# Design review: a minibinder against a DUF721 domain-containing protein

A helical phenylalanine, flanked by leucines and a methionine, marks the binding site on this DUF721 domain-containing protein. The starting design is a 94-residue helical minibinder. All structures and binding outcomes here are computed predictions, with no affinity measurements behind them.

Target sequence: MGLDPIGDMLTPFLERLGLARPDTAARLGTEWAELAGEPWATDTRPAGLNSGELVVEVRSAATVSVLRYRTGELLERLDEALGEGTVEVIRLRVAREPF

Starting binder: SPGSAAAIFQRRTAALAALQRYLDEDGRPLSDEERRERLGVADEDDTAHLARILELLVEVVRDERGDEAAARALEEYRGLMRRIEEERARQRRQ

Computed backbone of the complex, before any changes:
């Protein structure tokens, strides 16, 4: 016999109750401060998630030099909030436009 | 924001995470491949545990949108649990 169809029943139930979760990219964009915490909330913004690689823009090259040694902490926070394996690697990049 | 708003968000998140046996991180049904990987030898009847999780979600609806919305969510819950119990009974006959 095939797989248990319970998930197929649950998804529309959650949608009808208004409890469908936003997708991960939407959560990163709207909840960055809560998900990432300081100093990421103040000095950075998410720029995209593709195949487990999260690009994080940073205000300046000087700030990149400080933060690149702390990406492990960020990854741990995101694992806790989004689930292990959702973000596999953090890539830092200086923002081309000030923010 | 008020502490109750944050607490409601956390309860919603925790209850939805408890459904990860059946749903992916975005709340969509697992593919056949994903179910096989995650369930392994999942022969355990979890209907009572599932019911508890779904009841918590009805209470999240009450907390977020009040008693009228919760009453409608409770009706949806009861219909869903009947369907789940029918499906589980069918599985046991096979």

That phenylalanine, target Phe13, meets binder Leu54, Glu76, Tyr77 and Leu80. Each mutant is made from and compared with the parent sequence, meaning the best design so far.

## Helices 3 and 4 and the loop after helix 1

Adding Pro29Leu+Glu76Ala to the binder should make binding weaker. In the parent sequence, loop residue Pro29 rests on target Gly7 and Asp8, while Glu76 in helix 4 lies against target Phe13, Arg16 and Leu17. The mutant has no reliable modelled placement, so its contacts are unknown.

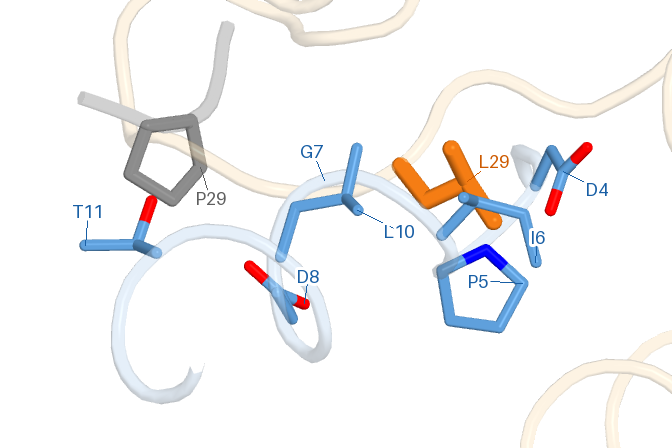
Pro29Leu is overlaid on the earlier pose near target Ile6, Gly7 and Asp8, with the old side chain gray, the new one orange and the target blue. Here and below, any dashes link polar atoms that lie close in one sampled model; a bond that most other predictions lack is treated as absent in the text.

The binder with Glu76Ala alone should bind less avidly than the parent sequence. Alanine cannot keep the salt bridge to target Arg16 and offers less surface for packing. Those losses are a plausible cause, though the mutant's pose is uncertain.

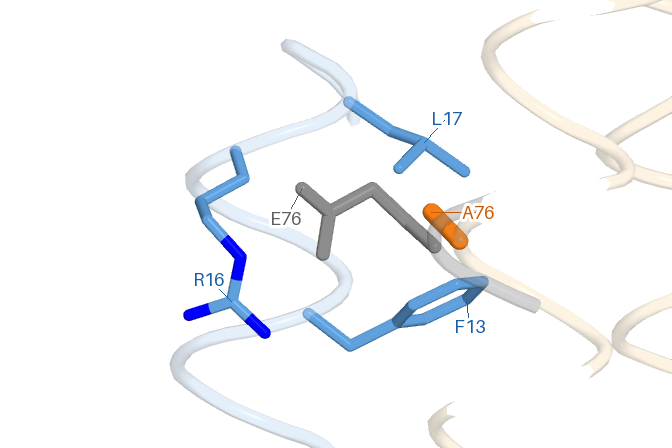
Glu76Ala is overlaid on the earlier pose beside target Phe13, Arg16 and Leu17.

Carrying Leu54Ile+Tyr77His, the binder is predicted to be impaired in binding. Leu54 in helix 3 originally touches target Leu10 and Phe13, and Tyr77 in helix 4 also meets Phe13. Different branching and a smaller, more polar ring may fit this nonpolar patch poorly, but no dependable pose emerges and the effects cannot be separated.

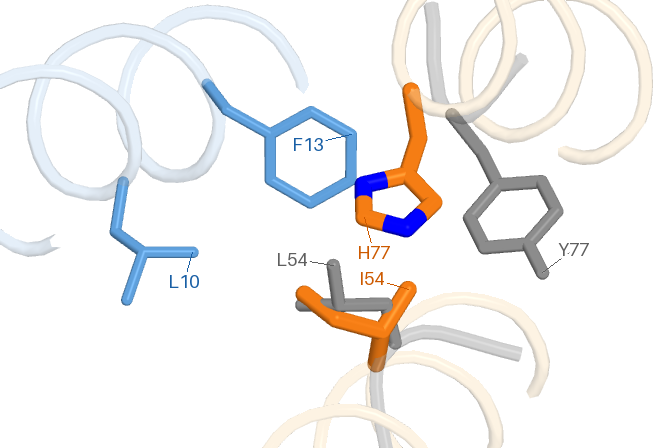
Leu54Ile+Tyr77His is overlaid on the earlier pose beside target Leu10 and Phe13.

The model suggests that Arg65Ile+Gln94Asn leaves affinity lower than before. Arg65 in helix 3 donates a hydrogen bond to the backbone of target Leu17, whereas the binder's terminal Gln94 has no lasting contact. How the mutant sits is unresolved.

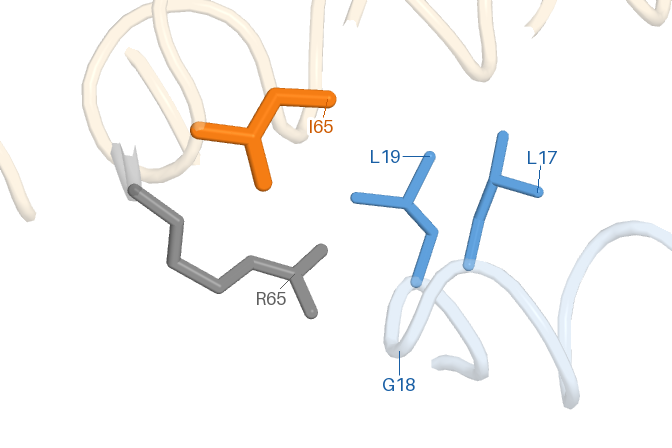
Arg65Ile is overlaid on the earlier pose near target Leu17, Gly18 and Leu19.

Asp26Arg+Leu50Tyr likely makes a looser binder. Loop residue Asp26 only grazes target Arg21 and Asp23, as Leu50 in helix 3 does target Ile6. Either the charge reversal or the added bulk could be responsible, and there is no trustworthy pose to decide between them.

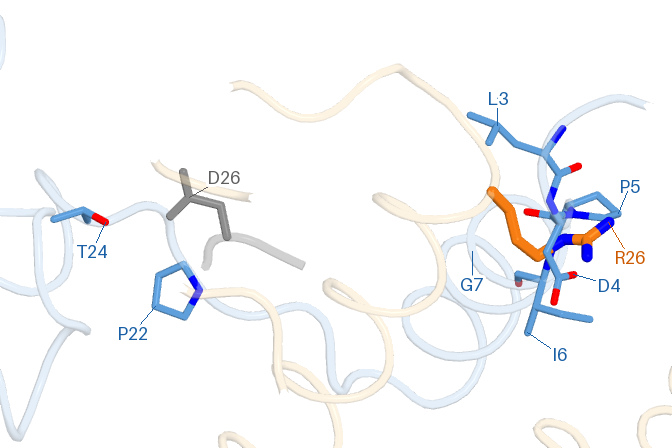
Asp26Arg is overlaid on the earlier pose near target Ile6, Pro22 and Thr24.

For Ala73Ser, the computed call is weakened binding. Ala73 in helix 4 sits against target Leu17, where a hydroxyl may be costly to bury. That is an inference from the parent structure, since the mutant cannot be placed with confidence.

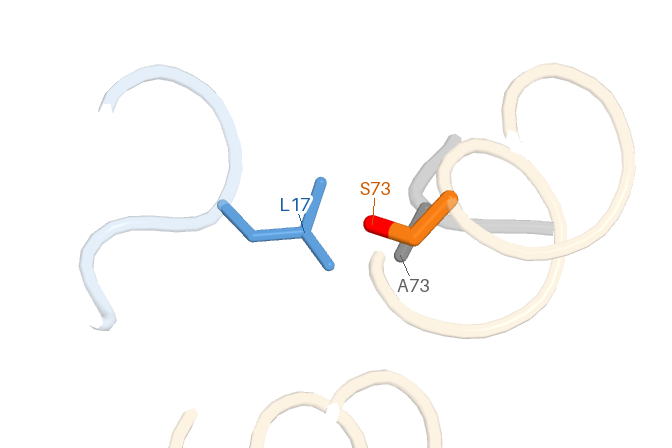
Ala73Ser is overlaid on the earlier pose beside target Leu17.

Adding Arg65Ile alone should make binding weaker, so this edit is unfavorable even without Gln94Asn. The pose is again unclear, but an isoleucine side chain cannot hydrogen-bond to the backbone of target Leu17, which probably contributes. The starting design remains the parent sequence.

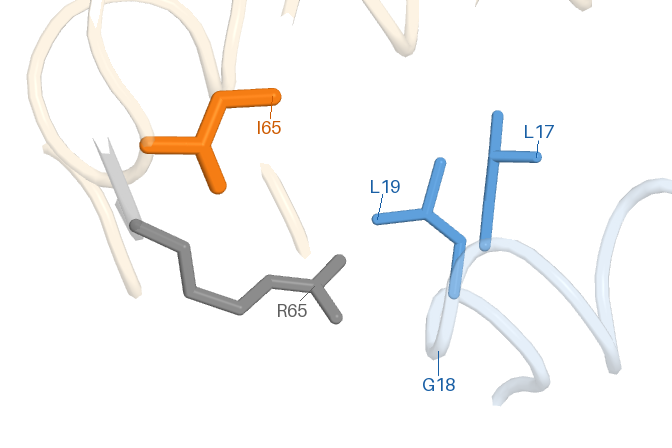
The single edit Arg65Ile is overlaid on the earlier pose near target Leu17, Gly18 and Leu19.

## Helix 1, its adjoining loop and helix 3

The binder with Arg12Gln+Pro29Leu should bind far more avidly than the parent sequence. In helix 1, Gln12 keeps arginine's contact with target Leu19 and adds a hydrogen bond to the backbone of target Ala20. In the loop, Leu29 trades proline's contacts with target Gly7 and Asp8 for a hydrophobic partner, Ile6.

The binder also shifts. Its Leu16 gains contact with target Ala20, its Gln20 meets target Pro22, and its Arg65 hydrogen-bonds to target Asn50. Binder Tyr22 and Leu23 leave target Leu10 and Gly7, respectively. The new seating may explain the gain, but neither edit is tested alone, and Pro29Leu also appears in the unfavorable pairing with Glu76Ala. Both edits are carried forward.

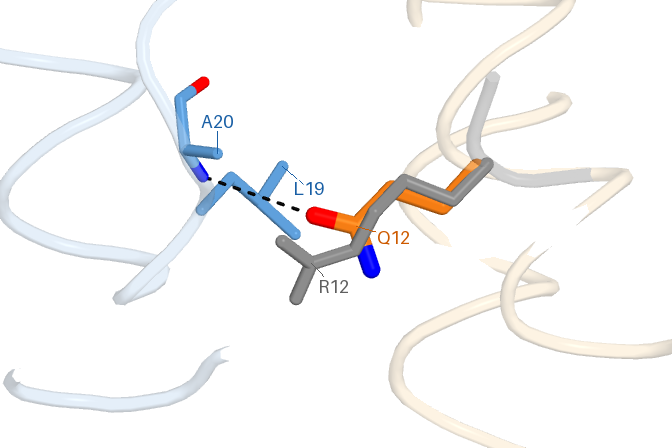
Arg12Gln is shown near target Leu19 and Ala20, with the old binder overlaid on the new pose.

Carrying Glu55Arg, the binder is predicted to be improved in binding. Neither side chain at this helix 3 position holds a steady contact with the target. Elsewhere, binder Arg28 gains contact with target Gly7, while binder Ser1 and Gln20 lose target Glu97 and Asp23, respectively. These changes do not clearly explain the result. The edit joins the parent sequence.

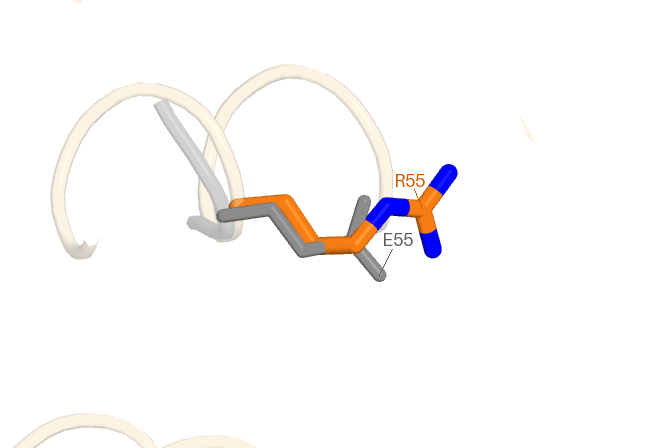
Glu55Arg is shown with no target residue close enough to draw.

The model suggests that Leu19Phe leaves affinity far lower than before. In helix 1, the larger ring keeps leucine's contact with target Leu10 and adds Ile6, but the pose moves. Binder Gly27 gains backbone hydrogen bonds to target Ile6 and Gly7, while binder Phe9, Thr13 and Leu16 lose target Leu49, Gly29 and Ala20, respectively. The local gains seem to cost packing along the rest of helix 1.

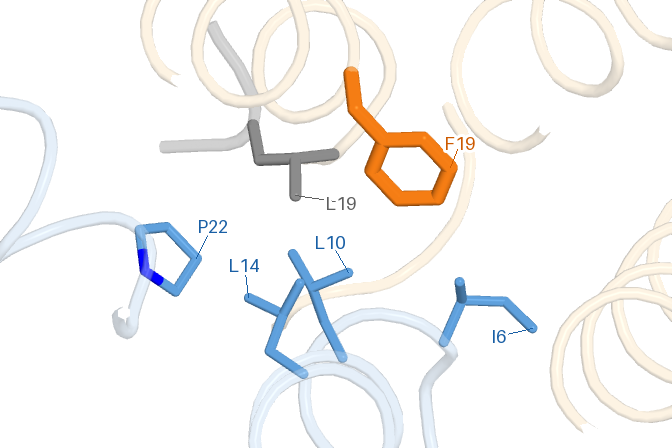
Leu19Phe is shown among target Ile6, Leu10, Leu14 and Pro22.

Leu57Trp+Tyr77Val likely makes a much looser binder. Leu57 in helix 3 normally meets target Leu19, and binder Tyr77 meets target Phe13. Tryptophan may crowd the first site and valine may underfill the second, but the mutant has no credible pose and neither edit is isolated.

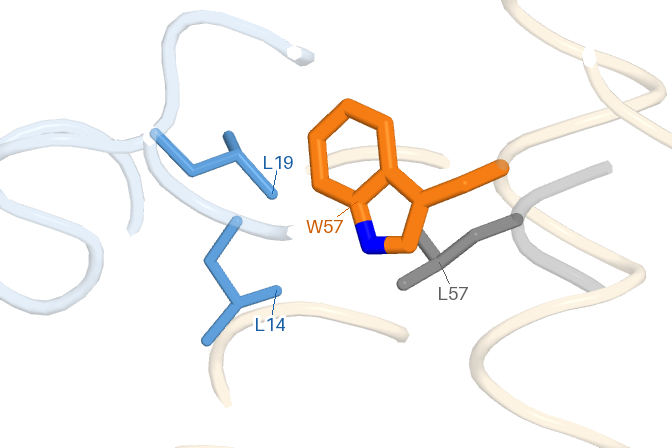
Leu57Trp is shown near target Leu14 and Leu19.

For Arg28Tyr, the computed call is greatly weakened binding. The loop arginine touches target Gly7 and forms a salt bridge with Asp8, whereas tyrosine rests on target Pro5. Binder Leu23 also loses target Pro22. The new ring contact apparently cannot make up for the lost charge pair and packing.

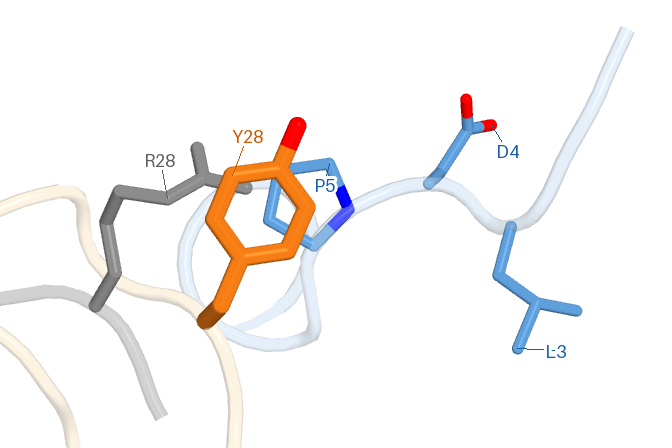
Arg28Tyr is shown near target Leu3, Asp4 and Pro5, with the old binder overlaid on the new pose.

## Around target Phe13, Arg16, Leu19 and Asn50

Adding Gln12Leu+Glu76Asp should make binding far weaker. Binder Leu12 still touches target Leu19. The shorter Asp76 keeps target Phe13 and the Arg16 salt bridge but no longer reaches Leu17. Despite some new contacts elsewhere, binder Phe9 loses target Leu49, and binder Leu16 loses target Leu14 and Ala20. Either edit may be responsible, and keeping the salt bridge does not protect the pair.

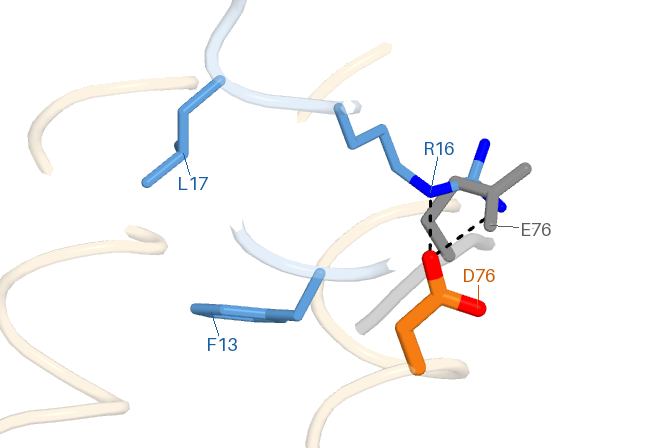
Glu76Asp is shown beside target Phe13, Arg16 and Leu17.

The binder with Glu64Lys should bind far less avidly than the parent sequence. Both side chains at this helix 3 position hydrogen-bond to target Asn50. Binder Arg28 loses target Gly7 and binder Gln20 regains target Asp23, which hardly explains so large a drop. A positive charge next to binder Arg65 may be unfavorable.

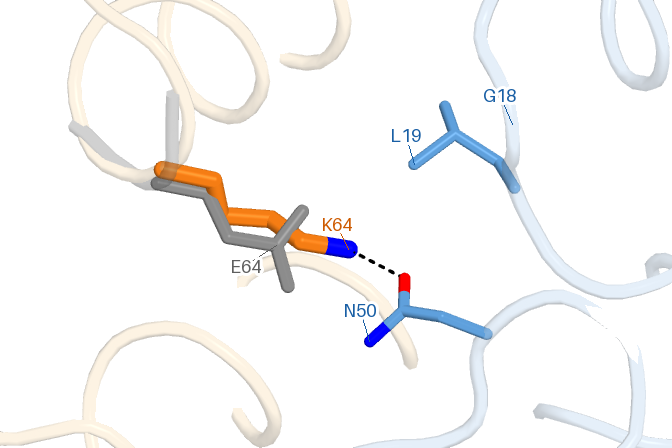
Glu64Lys is shown near target Gly18, Leu19 and Asn50.

Carrying Tyr77Phe, the binder is expected to be about unchanged in binding. Either ring lies against target Phe13, suggesting that the hydroxyl adds little. The parent sequence keeps tyrosine.

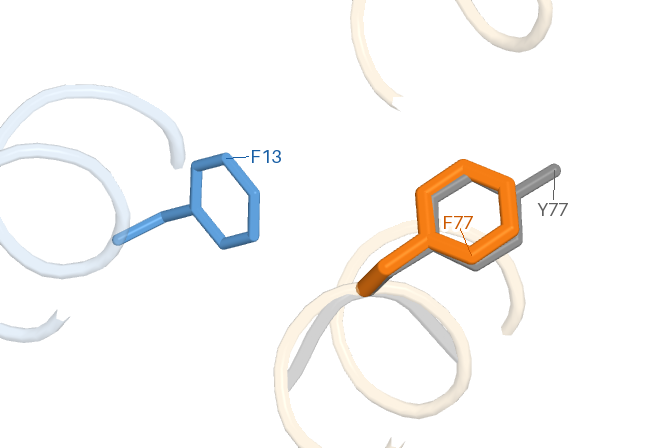
Tyr77Phe is shown against target Phe13.

The model suggests that Ala73Asp leaves affinity far lower than before. Aspartate keeps the contact with target Leu17 and adds a salt bridge to Arg16. However, binder Arg72 now brings a like charge near that arginine, and binder Leu16, Leu19 and Arg28 lose target Leu14, Leu10 and Gly7, respectively. Together with the serine mutant, this suggests that polar groups suit position 73 poorly.

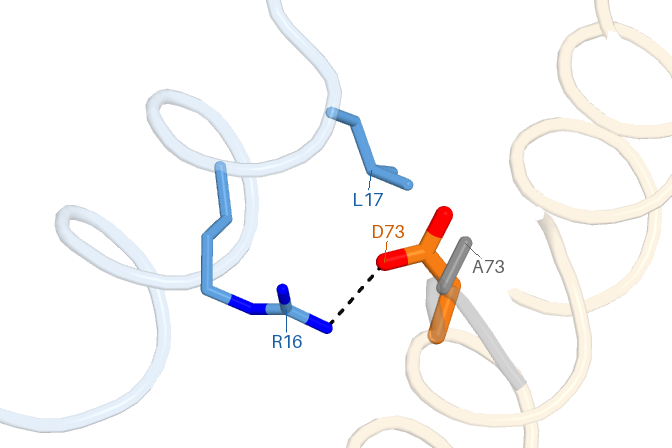
Ala73Asp is shown beside target Arg16 and Leu17.

## The whole interface

The best design carries Arg12Gln+Pro29Leu+Glu55Arg. It is predicted to bind far better than the start, with a confidently modelled interface.

Final binder: SPGSAAAIFQRQTAALAALQRYLDEDGRLLSDEERRERLGVADEDDTAHLARILRLLVEVVRDERGDEAAARALEEYRGLMRRIEEERARQRRQ

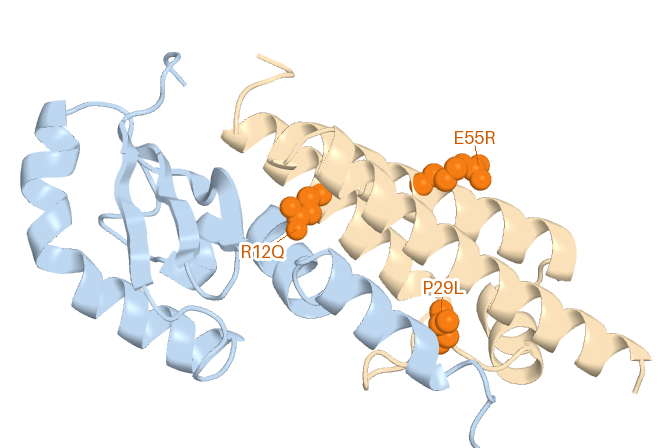
The final complex shows the target in pale blue and the binder in pale orange, with side chains that differ from the start as orange spheres.

The predictions favor nonpolar cover for target Phe13, Leu17 and Leu19. The binder supplies it through aliphatic Leu54, Leu57, Val61 and Leu80, a small alanine at 73, and tyrosine or phenylalanine at 77. Along helix 1, Phe9 covers the target strand around Leu49, while Leu16 and Leu19 meet target Leu14 and Leu10. Binder Gln12 and Leu29 are favored as a pair, and Arg55 is favored without a direct contact.

Around this core, the predictions favor binder Glu76 opposite target Arg16, binder Arg28 opposite target Asp8, and binder Glu64 and Arg65 by target Asn50, with Arg65 also bonding to the target backbone. They argue against removing those salt bridges or that hydrogen-bond donor, placing lysine at binder position 64, enlarging position 19 to phenylalanine, or making position 73 polar.